Designing a minibinder for a GNAT acetyltransferase domain

The target is an acetyltransferase (GNAT) domain protein from Gammaproteobacteria.

Target sequence: MDKFKVVTYDKKYRVDFETLNRDWIERFFTMEEEDFNILKNPESYVINRNGEIFFALYEERVVGTAAMIAGSDGVYELAKMAVTKDFQRQGIGQMLLNQCIKFAKKKNAKEIFLITNNILKPALNLYASCGFVLNAGNDDERYQRGNTKMNLLLK

Starting binder sequence: LPPLTPEEREVIIAIMQRLAAKRGYTVRQEGDLAVFADKSGRYILAKIDKFRSDEEVLEFLDALENSVQF

In silico complex, binder last:
């Protein structure tokens, strides 16, 4: 892991943010309105609204990303977690998740939530390892490909 | 990508069913969606018309098992 580092958003990473996520979603699913909003407009939808986008670098190559989107009073959504195929299962998702949690704590957030699909065992295991728990009432309909909401209470 | 013809879609569904079964998934068609389900009944919906080959189905199945991406 000494060869990896996590950096924050800069406009030079904008294309990587879109490409890493779009290549997965568009290949197998329908791009939804929320996907277009975030991936096409990361500055206005994330950065300029008190959010952040993290990038995992391997020797200057972007190999992963995750976004922290500000919601209502003290709530953040972790979204657009992506790791390139060649670098999967090497702890990069954990590195990104750790930075996202650290960011939320610095912002004095009450809670982080995320939307995923419960068939995705590696994702569920990653989030559970950091204390995320399943939300019994998932009423989020933004993503046809999703069926699961998880939460981490910070306060 | 253009929609698959009904005959092409039938071939893609059969490929999905064959390859997914080796990994413990079942596949059924619901309109333009393929429903991939595990033995516990957890499922994910993928667009049939996005797939053109065995390789793309295998890449999807690999991602279900190895990716944290949603």
């Amino acid at each position: 892991m000494d060869k990896f580092k996590v950096v924050t958003y800069d406009k030079k990473y904008r294309v990587d943010f879109e490409t890493l996520n779009r290549d997965w979603i568009e290949r197998f699913f329908t791009m939804e309105e929320e996907d277009f909003n975030i991936l096409k407009n990361p500055e206005s939808y994330v950065i300029n609204r008190n959010g952040e986008i993290f990038f995992a670098l391997y020797e200057e190559r972007v190999v992963g990303t995750a976004a922290m989107i500000a919601g209502s009073d003290g709530v953040y959504e972790l979204a657009k977690m992506a790791v390139t195929k060649d670098f999967q299962r090497q702890g990069i998702g954990q590195m990104l998740l750790n930075q996202c949690i650290k960011f939320a704590k610095k912002k004095n957030a009450k809670e982080i939530f995320l939307i995923t699909n419960n068939i995705l065992k590696p994702a569920l295991n990653l989030y559970a390892s950091c204390g995320f728990v399943l939300n019994a009432g998932n009423d989020d309909e933004r993503y046809q490909r999703g069926n699961t909401k998880m939460n981490l209470l910070l306060k | 990508l253009p929609p698959l013809t009904p005959e092409e879609r039938e071939v893609i569904i059969a490929i999905m069913q064959r390859l997914a079964a080796k990994r413990g998934y079942t596949v059924r068609q619901e309109g333009d969606l393929a429903v991939f389900a595990d033995k516990s009944g957890r499922y994910i919906l993928a667009k049939i018309d996005k797939f053109r080959s065995d390789e793309e189905v295998l890449e999807f199945l690999d991602a279900l098992e190895n990716s944290v991406q949603f």

Every structure and every effect on binding described here comes from computation, and none has been measured in an experiment.

1. The first candidate carries I44L. Binder Ile44, on the third strand, rests against target Phe29, Asn117 and Ile119. The candidate is predicted to bind much more weakly than the start, which remains the working design. No reliable bound arrangement emerges. Leucine matches isoleucine in size and oiliness, so side-chain shape probably matters here.

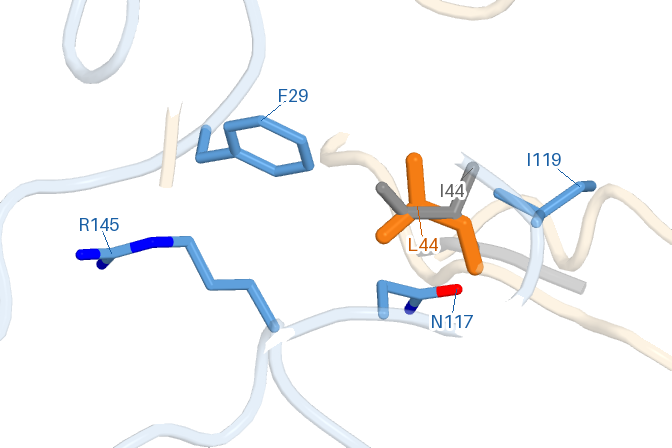
I44L beside target Phe29, Asn117 and Ile119, with the old side chain gray, the new one orange and target residues blue. Each close-up shows one of several predicted models, with close polar atoms joined by dashes; a bond that most other predictions lack is treated as absent in the text.

2. L33Q changes a second-strand leucine of the binder that only grazes target Gln144. The result is a large predicted loss, with no dependable model of the complex. So marginal a contact does not explain this; the leucine may instead support the binder's own fold.

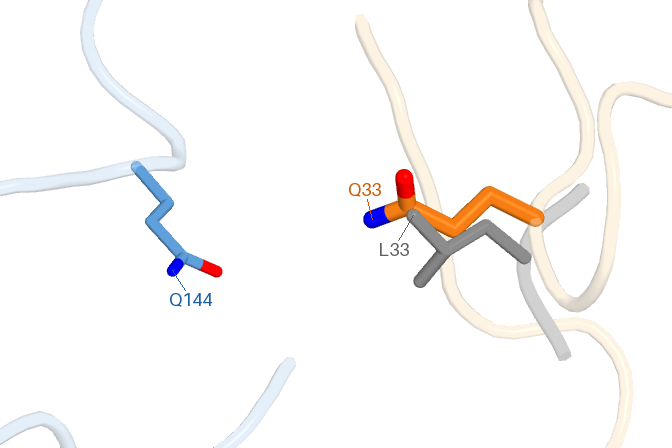
L33Q near target Gln144.

3. This candidate pairs I44Q with F60L. Binder Ile44 meets target Phe29, Asn117 and Ile119, while Phe60, on the binder's second helix, lies against target Trp24, Phe28 and Phe29. The predicted effect is strongly negative, and the binder's placement becomes uncertain. Either a polar amide in a largely oily site or the removal of an aromatic ring could be responsible.

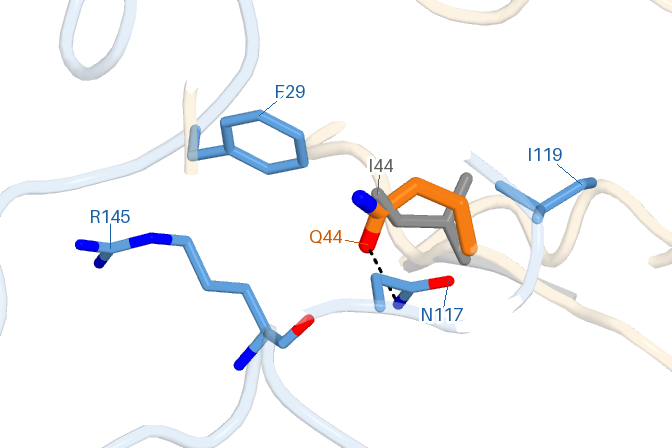
I44Q with target Phe29, Asn117, Ile119 and Arg145.

4. F60Y adds a hydroxyl to the binder ring that contacts target Trp24, Phe28 and Phe29. Predicted binding is much weaker, and the new contacts cannot be assigned. This aromatic cluster may offer neither room nor a hydrogen-bond partner for the hydroxyl.

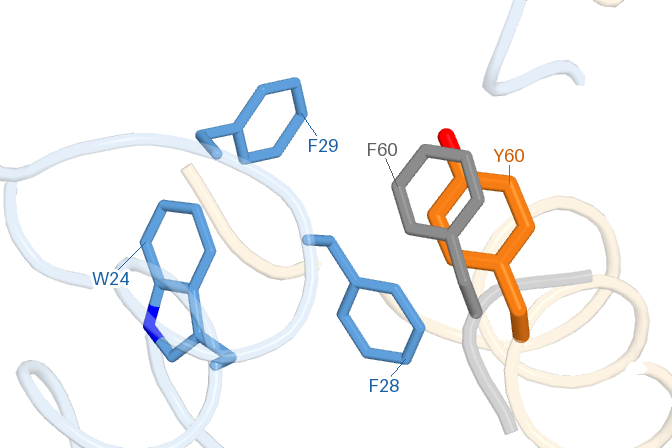
F60Y among target Trp24, Phe28 and Phe29.

5. With I44T, threonine replaces the isoleucine facing target Phe29, Asn117 and Ile119. A large predicted loss follows, without a trustworthy complex. Threonine keeps the branch near the backbone but is smaller and polar, which suggests that branching alone is insufficient.

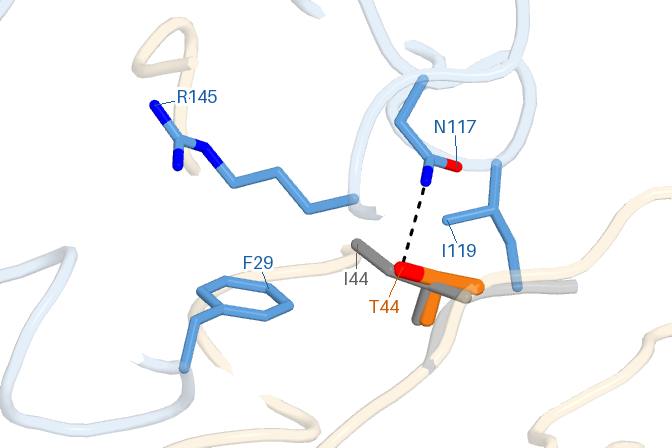
I44T facing target Phe29, Asn117 and Ile119.

6. E65M and F70W come together. Glu65, on the binder's second helix, brushes target Arg89 and Pro122. The binder's terminal Phe70 lies against target Ile115, Thr116, Tyr143, Arg145 and Gly146, and its backbone hydrogen-bonds to Trp24 and Arg145. The candidate is predicted to bind far more weakly and finds no convincing position on the target. Tryptophan may be too bulky, but the two swaps cannot be judged separately.

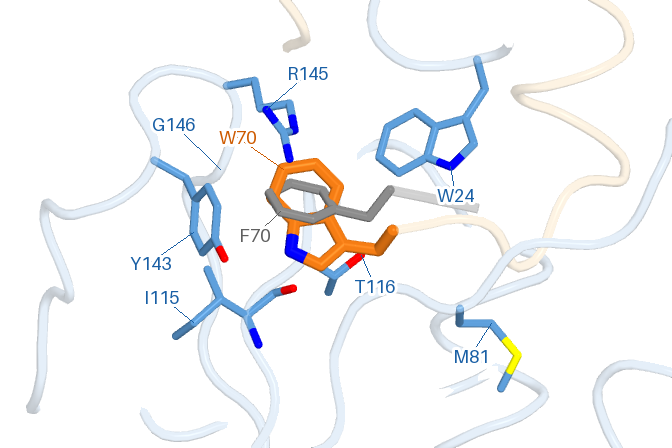
F70W with target Trp24, Ile115, Thr116, Tyr143 and Arg145.

7. R42M alters the binder's third strand, where Arg42 touches target Asn118 and Ile119 and sits near the like charge of target Lys121. The predicted effect is strongly negative, leaving no reliable interface to inspect. Removing a repulsive charge would ordinarily help, so the contacts do not explain this result.

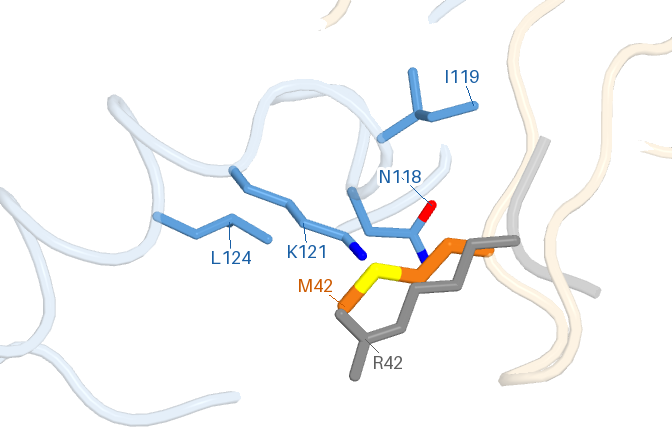
R42M near target Asn118, Ile119 and Lys121.

8. R42A shortens the same arginine, beside target Asn118, Ile119 and Lys121, to a methyl group. This candidate is predicted to bind more tightly and becomes the working design. Ala42 still touches target Asn118 and Ile119, and binder Asp38 gains a salt bridge to target Lys121. Methionine is also uncharged, so the benefit probably depends on small size too, perhaps by leaving room for that bridge.

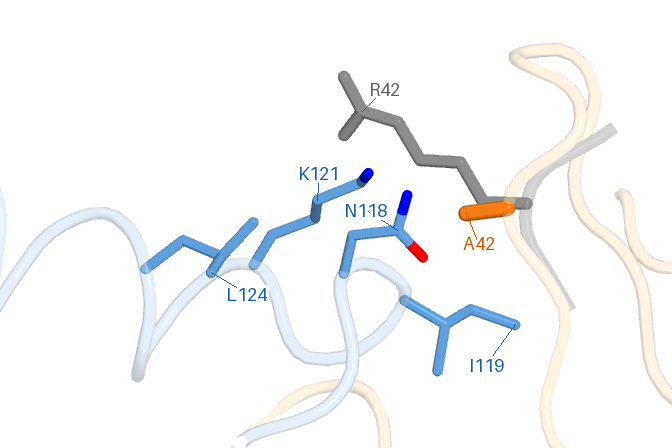
R42A near target Asn118, Ile119 and Lys121.

9. I44V trims the isoleucine against target Phe29, Asn117 and Ile119, while S67A changes a serine in the binder's tail that skims target Gln88, Pro122 and Ala123. Together they give a large predicted loss and no well-defined complex. The earlier swaps at position 44 make valine the likelier cause, though it is not tested alone.

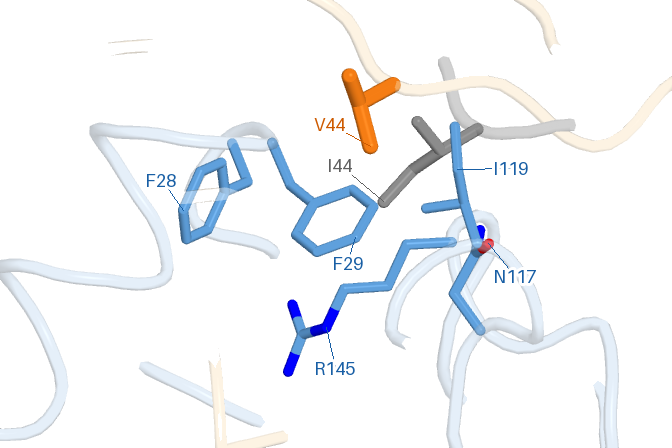
I44V with target Phe28, Phe29, Asn117 and Ile119.

10. F70Y adds a hydroxyl to the binder's terminal ring, which contacts target Ile115, Thr116, Tyr143, Arg145 and Gly146. The candidate is predicted to bind more weakly. Tyr70 keeps Ile115 and Thr116, leans on target Trp24 and forms a backbone hydrogen bond with target Met81, while the backbone of binder Val68 bonds to target Tyr127. The larger ring seems to shift the tail away from its other partners without adequate compensation.

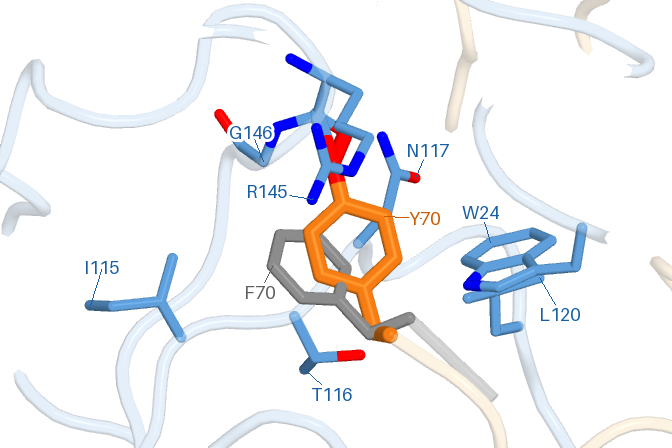
F70Y with target Trp24, Ile115, Thr116 and Arg145.

11. L45Q and K47V both lie on the binder's third strand. Leu45 has only glancing contact with target Phe29 and Gln144; Lys47 rests on Phe29 and shares a backbone hydrogen bond with target Phe28. The predicted effect is positive, and both swaps join the working design. Gln45 now hydrogen-bonds to target Gln144, and Val47 preserves the lysine's contacts. The new bond, valine's preference for strands, or both may contribute.

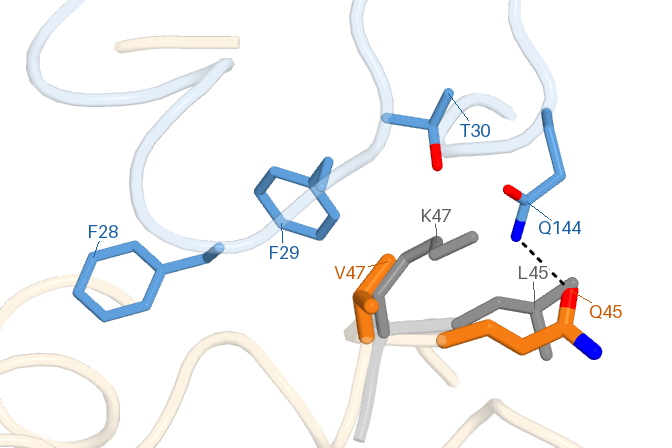
L45Q and K47V alongside target Phe28, Phe29, Thr30 and Gln144.

12. F36M is combined with N66E. Phe36, on the binder's second strand, scarcely reaches target Ile119, and Asn66, on its second helix, lies against target Arg89. The outcome is a predicted loss. Both new residues keep those contacts, but the backbone of binder Glu65 loses its hydrogen bond to Arg89, and Glu66 forms no salt bridge despite its complementary charge. The lost bond may matter, although neither swap can be singled out.

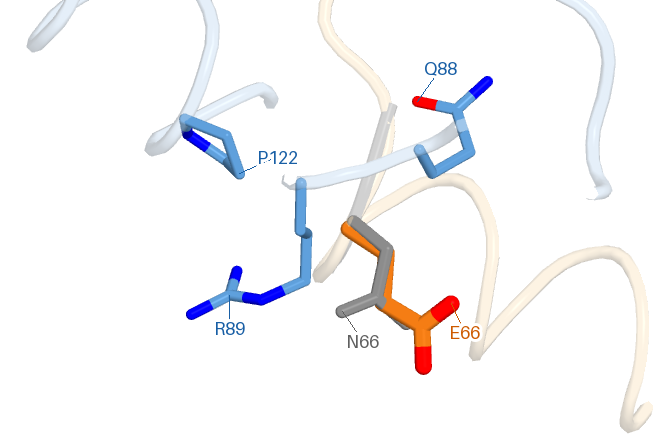
N66E near target Gln88, Arg89 and Pro122.

13. K50L replaces a binder loop lysine that hydrogen-bonds to the backbone of target Glu26 and lies along target Arg27 and Phe28. Binding is predicted to be much weaker, and the binder cannot be placed with confidence. Leucine's side chain cannot donate that hydrogen bond, a plausible reason for the loss.

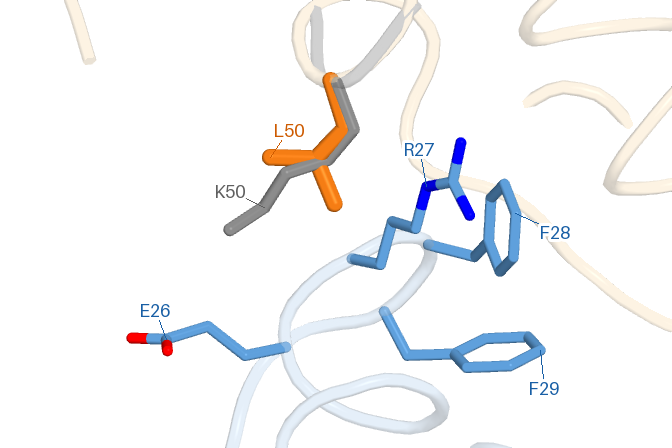
K50L overlaid on the working design's pose, with target Glu26, Arg27, Phe28 and Phe29.

14. F70S removes the binder ring that meets target Ile115, Thr116, Tyr143, Arg145 and Gly146. Predicted binding is essentially unchanged, and the working design keeps Phe70. Ser70 hydrogen-bonds to target Tyr127 and, backbone to backbone, to target Lys80. The backbones of binder Val68 and Gln69 gain bonds to target Tyr127 and Thr116, respectively. Val68 also trades target Ala123 for Val83, and binder Asn66 leaves target Arg89. The rearranged tail apparently makes up for the missing ring.

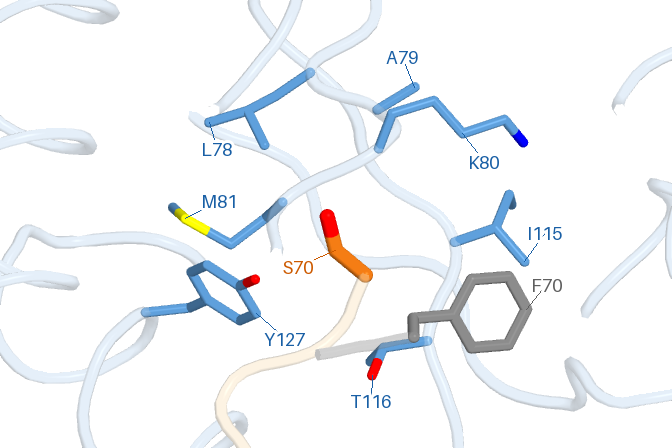
F70S with target Lys80, Met81, Thr116 and Tyr127.

15. A63F enlarges an alanine on the binder's second helix that touches only target Trp24. It brings a predicted gain and is carried forward. Phe63 reaches target Trp24, Phe28, Phe29 and Leu120, probably filling hydrophobic space that alanine leaves empty. The binder's tail adjusts as well: Val68 contacts target Pro122, Gln69 bonds to the backbone of target Val83, and Phe70 settles against Trp24 while giving up its backbone bonds to target Trp24 and Arg145.

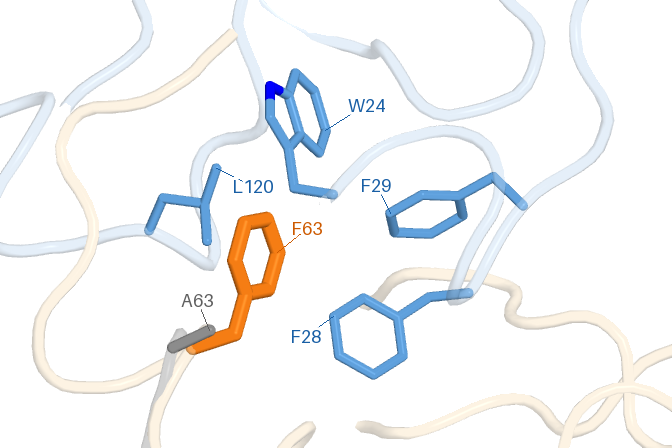
A63F among target Trp24, Phe28, Phe29 and Leu120.

16. I44F puts a ring in place of the isoleucine on target Phe29, Asn117 and Ile119. The candidate is predicted to bind far more weakly. Phe44 keeps those partners and adds target Leu120 and Arg145, so the contacts alone do not account for the loss. Crowding is a reasonable inference, consistent with a site closely fitted to isoleucine.

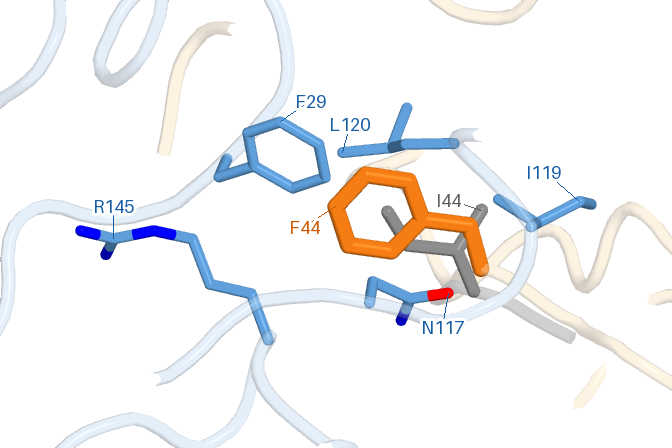
I44F with target Phe29, Asn117, Ile119, Leu120 and Arg145.

The best design overall is candidate 15, which carries R42A, L45Q, K47V and A63F. It is predicted to bind much more tightly than the start, with a confidently modelled interface.

Final binder sequence: LPPLTPEEREVIIAIMQRLAAKRGYTVRQEGDLAVFADKSGAYIQAVIDKFRSDEEVLEFLDFLENSVQF

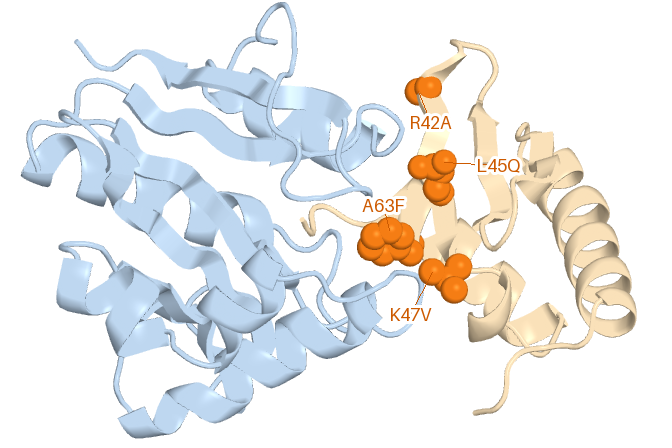
The final complex, with the target pale blue, the binder pale orange and the side chains that differ from the start as orange spheres.

The predictions favor a binder that covers the target's aromatic patch of Trp24, Phe28 and Phe29 with phenylalanines at binder positions 60 and 63. Along the binder's third strand, they favor a small, uncharged residue at 42 near target Lys121, isoleucine at 44 against target Phe29 and Ile119, and Gln45 with Val47, which are supported only as a pair. Binder Lys50 is worth keeping, probably for its hydrogen bond to the target backbone. Position 70 is more adaptable, accepting either phenylalanine or a small, polar serine with a rearranged tail.

In the binder, the predictions disfavor every tested replacement of Ile44, tyrosine at 60 or 70, methionine at 42 and leucine at 50. They also disfavor glutamine at 33, so a residue that hardly meets the target is not necessarily free to change.